# Reshaping a minibinder for a DUF695 protein

The starting design is a 74-residue minibinder that lays its third helix against a DUF695 domain-containing protein from Chryseobacterium. All structures and outcomes here are computed, and confirming them would take experiments.

Target sequence: MELRSDIEPDLKTAENRYPGILKLILDYTAHVDLSGDEDLSVYSQLESELHSITQKNVSQYSMEWWEEEGIEVLAFRIALPDPEKVENLSPEEIEEITFRIENPVIINKDWEEQTFEEQFSLYLDNYYRQFLALNKDK

Starting design: SLREEIRETLEFLEENGLQDLLDRFERLIKEAEENANPDGEFSSEDYIEILRFINFIKRRKKSGEPFRSRRRRR

Structure prediction before any mutation:
């Protein structure tokens, strides 16, 4: 089932933001690797720059991406705009969203040959869960 | 199959001495087996988490960059 655009994750904005966010995280990691960050000033600068791009509080994300899901997924989660409230959410729309959470699209191509949407199709469940939490209060 | 990919991923992590990642993956697999359906199939949630981990390792393997090791806290 197709969902209306105000429900769908804004992947166009995420894709536009992604390369810059990826570079900021890589530069931060390289800086900390070389010099440390005992007073957290390098992290604070990263947080400020990411907030400027996304308007999000990124303290919820771990910057130790090599111990988590990898830098690509970290950059994607930061780049993706949060869900917003919508009007007149229907039971059919809720069922489709729930189906997508439980049945992510699995892509059998090399990463380099995938589109941006395909690369992150496995990681949309968090967005949809946040959407439902925001919109199912009625 | 996912079981074949699990085995390949475990072998890769062992062969390259990536102990922190190996410990994490083994814990994930152990928990998934404890929660598995009676027929031995992983729950959908555990299947997805395992697949995410495998895909993460595959991306790092293809990049050719050295895996980062765990360091002490500062």

Along that helix, the binder's I48, L51 and F56 meet nonpolar groups on the target, including P104, L122 and W66, while its R52, R59 and K62 pair with acidic side chains. The binder's R24 reaches in from helix 2, and an arginine-rich tail adds further contacts.

## R to K at position 52

Binder R52 forms a salt bridge with target D125, rests against L122 and Y123, and hydrogen-bonds to the L122 backbone, all near the target's positive R77. How does lysine fare here?

The design ranks better and becomes the baseline. K52 loses the hydrogen bond but keeps the salt bridge and packing, and binder R59 gains a hydrogen bond to target Y123. The smaller charged group may fit more easily, although R77 remains close.

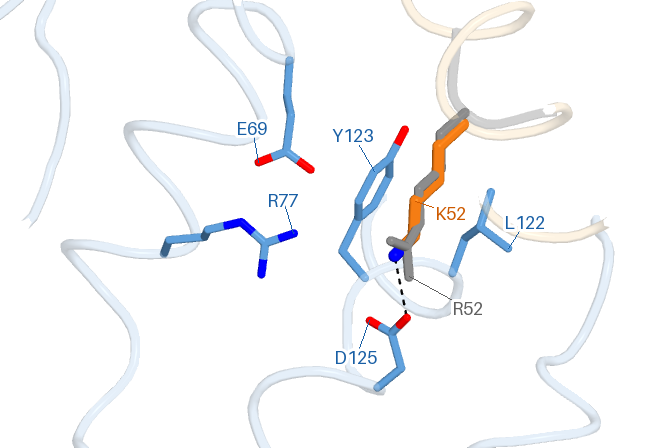
R to K at position 52, old side chain gray and new orange, with target R77, L122, Y123 and D125 in blue. Only one of the repeated predictions is pictured each time, with dashes for its possible hydrogen bonds; the text follows the consensus of the predictions, so the two can differ.

## R to Y at position 59, K to I at 62, R to E at 72

Binder R59 pairs with target E72, lies against W111, and hydrogen-bonds to Y123 and the E69 backbone. Binder K62 pairs with target D110 and E112, while the tail's R72 has no stable partner. What happens without these positive charges?

Predicted binding is much weaker. The binder shifts, and although Y59 and I62 both meet target W111, their positions' salt bridges are gone. Nonpolar contact seems a poor substitute on this acidic patch.

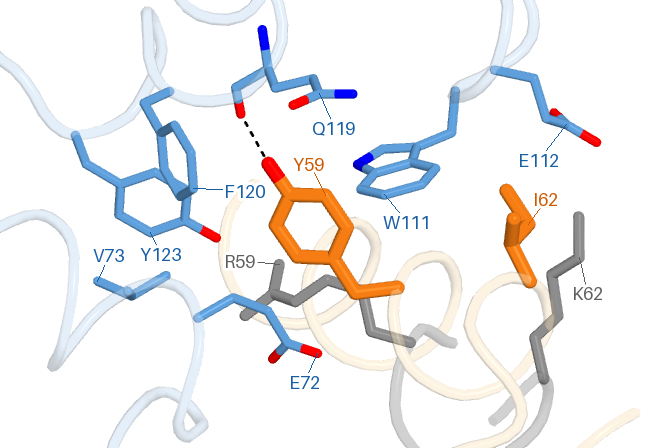
R to Y at position 59 and K to I at 62, with target E72, W111, E112 and Q119.

## R to H at position 24, E to D at 45, R to Y at 72

Binder R24 hydrogen-bonds to the backbone of target E67 and E68. The binder's E45 only grazes target R129, and its R72 is unattached. How does replacing all three compare?

This design ranks worse. D45 gains a salt bridge to target R129 and Y72 brushes target E64, but H24 holds nothing steadily. Histidine may be too short to reach that backbone.

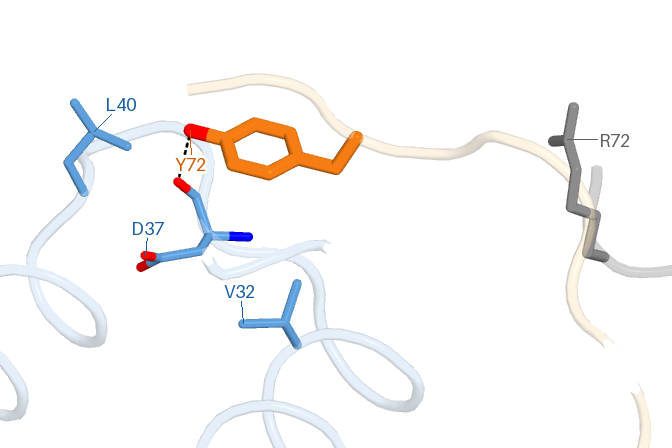
R to Y at position 72, with the old binder overlaid on the new pose, near target V32, D37 and L40.

## L to F at position 21, R to E at 24, R to L at 68

Binder L21 skims target W66, binder R24 holds the target backbone, and binder R68 pairs with target D33 while leaning on W66. Do two hydrophobic side chains and an acid suit these sites?

The result ranks far worse. F21 and E24 make no lasting contact, and L68 only brushes target W66. The lost polar bonds probably matter, and the acidic target may repel E24, but the effects cannot be separated.

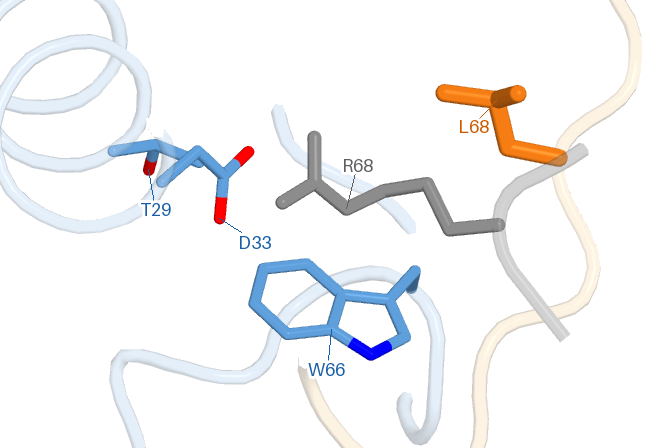
R to L at position 68, with target T29, D33 and W66.

## F to M at position 56, R to K at 59 and 68

Binder F56 covers target W66, E69 and G70, while binder R59 and R68 pair with target E72 and D33. What if their shapes change but their charges stay?

Predicted binding becomes far weaker. M56 retains only target E69. K59 keeps target W111 and Y123, but neither lysine reproduces its arginine's salt bridge. Reach and shape appear to matter beyond charge.

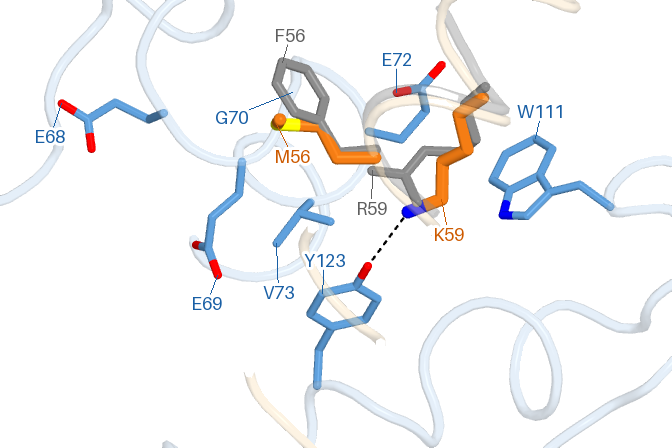
F to M at position 56 and R to K at 59, with target E69, G70, E72 and W111.

## R to H at position 59

Binder R59 links target E69, E72, W111 and Y123. What does histidine do as the sole replacement?

It ranks worse than the baseline. H59 still lies against target W111 but makes neither the salt bridge nor the hydrogen bonds, probably because it is shorter and mostly uncharged.

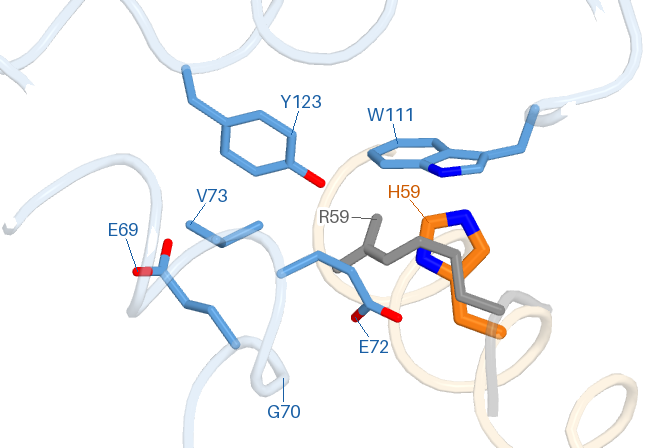
R to H at position 59, with target E69, E72, W111 and Y123.

## L to M at position 51, R to Y at 59, R to L at 68

Binder L51 nestles against target I106 and L122, and the two arginines bridge to target E72 and D33. How does an uncharged trio perform?

Binding is predicted to be much weaker. M51 loses target I106, Y59 rests on target E72 and W111, and L68 scarcely reaches target W66. Losing both salt bridges is a plausible cause, though no replacement is isolated.

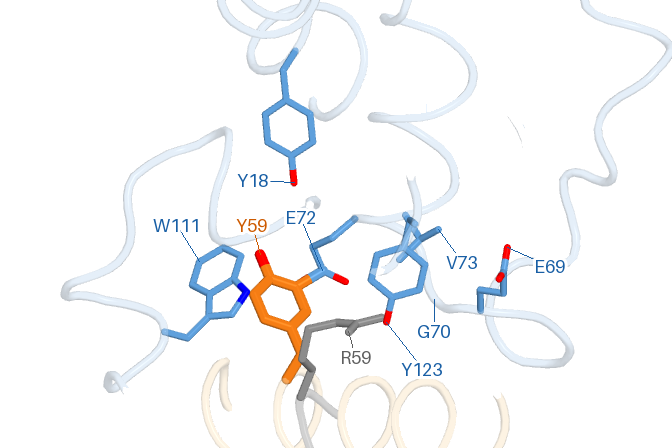
R to Y at position 59, with target E69, E72, W111 and Y123.

## K to R at position 62

Binder K62 pairs with target D110 and E112. Does the kind of positive side chain matter?

The ranking is about the same, so lysine stays. R62 pairs with target E112 alone, suggesting that either positive residue serves.

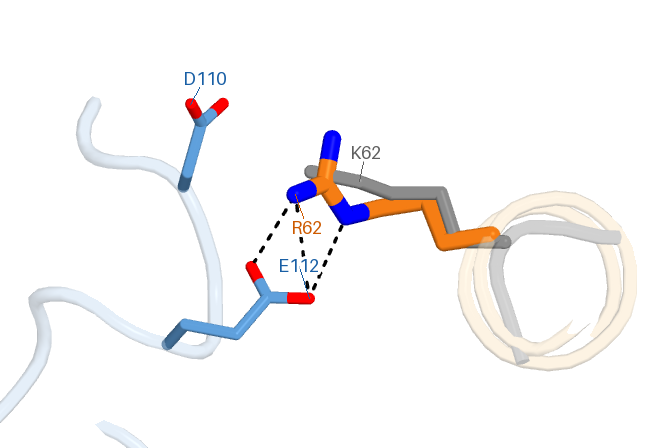
K to R at position 62, with target D110 and E112.

## R to P at position 24

From helix 2, binder R24 bonds to the backbone of target E67 and E68. What follows when proline takes its place?

Predicted binding is weaker. P24 has no steady partner, and new salt bridges from the tail apparently do not compensate. Proline cannot donate the lost hydrogen bonds and may also strain the helix.

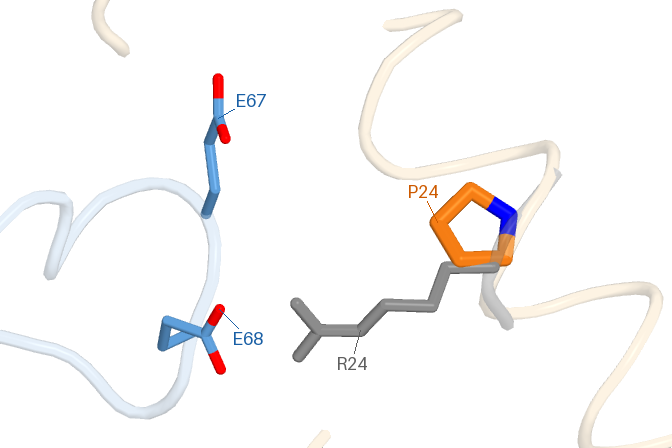
R to P at position 24, with target E67 and E68.

## R to P at position 74

R74 ends the binder and has no regular contact with the target. How does proline do here?

The design ranks about level and is not adopted. P74 settles against target Y43, but a contact at the tip of a probably mobile tail may count for little.

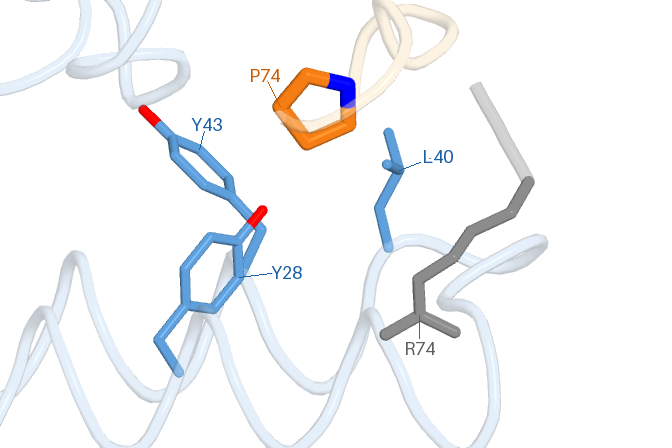
R to P at position 74, with the old binder overlaid on the new pose, near target Y28, L40 and Y43.

## R to I at position 72

Binder R72 also lacks a stable partner. Does a hydrophobic side chain make a difference?

Predicted binding is essentially unchanged, and the baseline stands. I72 only grazes target E64, so this position seems peripheral.

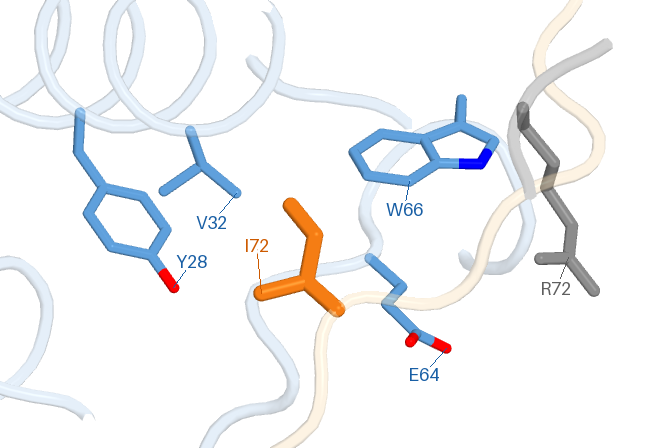
R to I at position 72, with the old binder overlaid on the new pose, near target E64 and W66.

## L to A at position 18, I to T at 48, K to H at 52

Binder L18 sits in a loop without steady target contact. Binder I48 rests on target E102 and P104, and binder K52 pairs with target D125. What comes of replacing them together?

The ranking hardly moves, and the baseline is retained. A18 stays unengaged and T48 makes only glancing contacts. H52 loses the salt bridge but hydrogen-bonds to the backbone of target L122, while binder Y47 and L51 now meet target P104. Gains and losses may cancel.

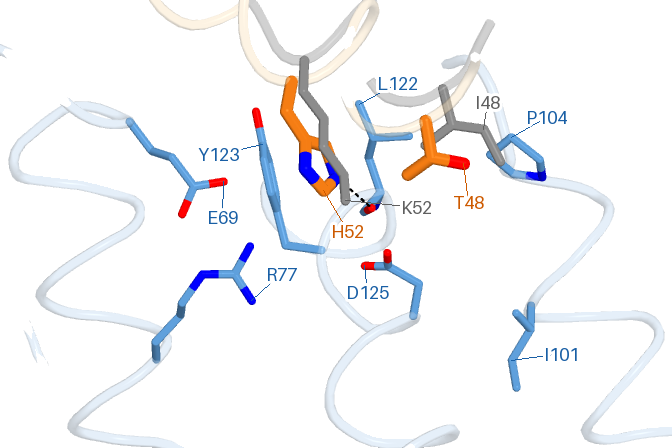
I to T at position 48 and K to H at 52, with target P104, L122, Y123 and D125.

## F to I at position 56, R to I at 59, R to W at 60

Binder F56 and R60 both lean on target W66, beside the polar network of binder R59. How does a more hydrophobic helix face fare?

It ranks far worse. The binder shifts, all three new side chains miss target W66, and the salt bridge to target E72 disappears, although W60 hydrogen-bonds to that residue. Binder L51 also loses its packing, suggesting that the original trio helps seat the whole helix.

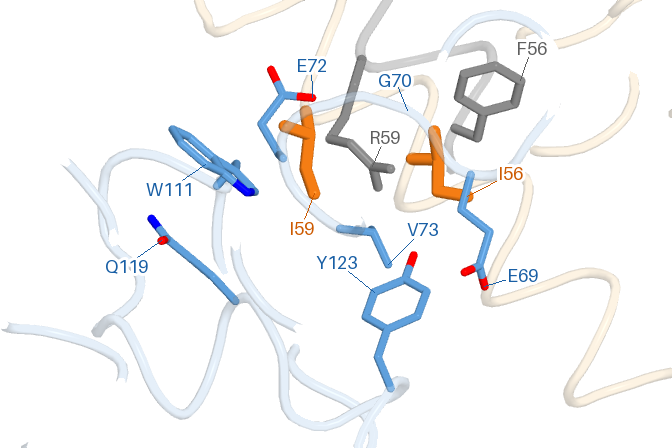
F to I at position 56 and R to I at 59, with target E69, E72, W111 and Y123.

## L to A at position 18

Binder L18 has no consistent contact with the target. What does alanine do on its own?

Predicted binding is stronger, making this the new baseline. A18 has no steady contact either, and the only gain is binder R70 resting on target E67. The contacts do not readily explain the result.

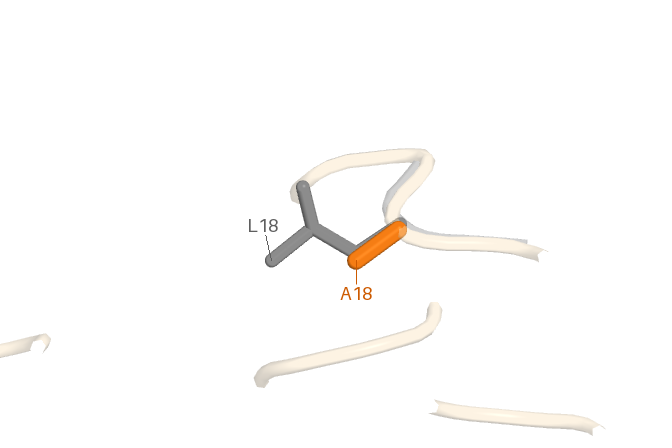
L to A at position 18, with no target residue close enough to draw.

## L to H at position 21, E to D at 65, R to F at 70

Binder L21 skims target W66 and E67, binder E65 brushes target W65, and binder R70 lies on target E67. How do new side chains around this stretch compare?

The design ranks better, and all three replacements join the baseline. H21 hydrogen-bonds to the backbone of target W66, F70 presses against the same residue, and D65 has no stable contact. Engaging W66 in both ways may outweigh contacts lost elsewhere, though the credit cannot be divided.

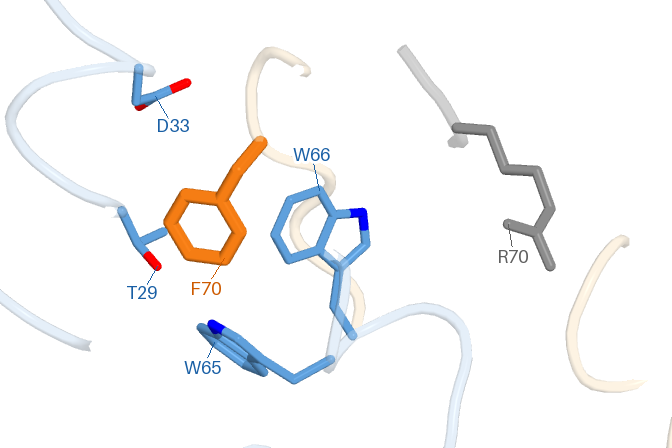
R to F at position 70, with the old binder overlaid on the new pose, near target D33, W65 and W66.

## I to T at position 48

Binder I48 now rests on target P104. Does a smaller, more polar residue change things?

The design ranks about the same, so isoleucine remains. T48 touches the target only lightly, while binder S44 and Y47 pick up target E102 and P104, perhaps compensating.

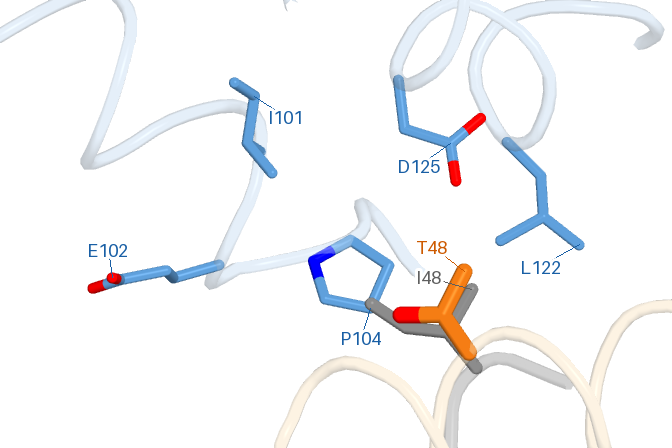
I to T at position 48, with target E102, P104, L122 and D125.

## What this target wants

The best design carries L to A at position 18, L to H at 21, R to K at 52, E to D at 65 and R to F at 70. It ranks far better than the start, and its interface is predicted with confidence.

Final design: SLREEIRETLEFLEENGAQDHLDRFERLIKEAEENANPDGEFSSEDYIEILKFINFIKRRKKSGDPFRSFRRRR

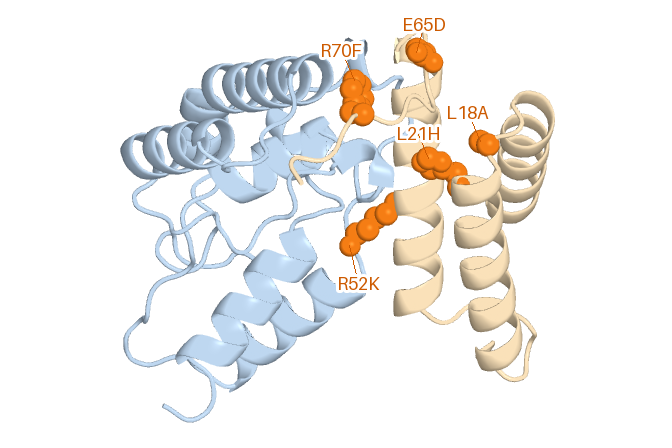
The final complex, target pale blue and binder pale orange, with side chains that differ from the start as orange spheres.

The predictions favor arginine at binder positions 24 and 59, the first reaching the backbone of target E67 and E68, the second joining target E69, E72, W111 and Y123. They prefer lysine to arginine at binder position 52, beside target D125, and accept either at 62, near target E112.

Evidence from combined replacements, which is less direct, supports binder L51 against target I106 and L122, binder R68 beside target D33, and the binder's aromatic F56 and F70 with a hydrogen-bonding H21 around target W66. Alanine is favored at binder position 18 for unclear reasons, while 48, 72 and 74 tolerate the single replacements tried.

Above all, the predictions argue against shortening, neutralizing or reversing the charge of the arginines that make specific polar bonds to this acidic surface.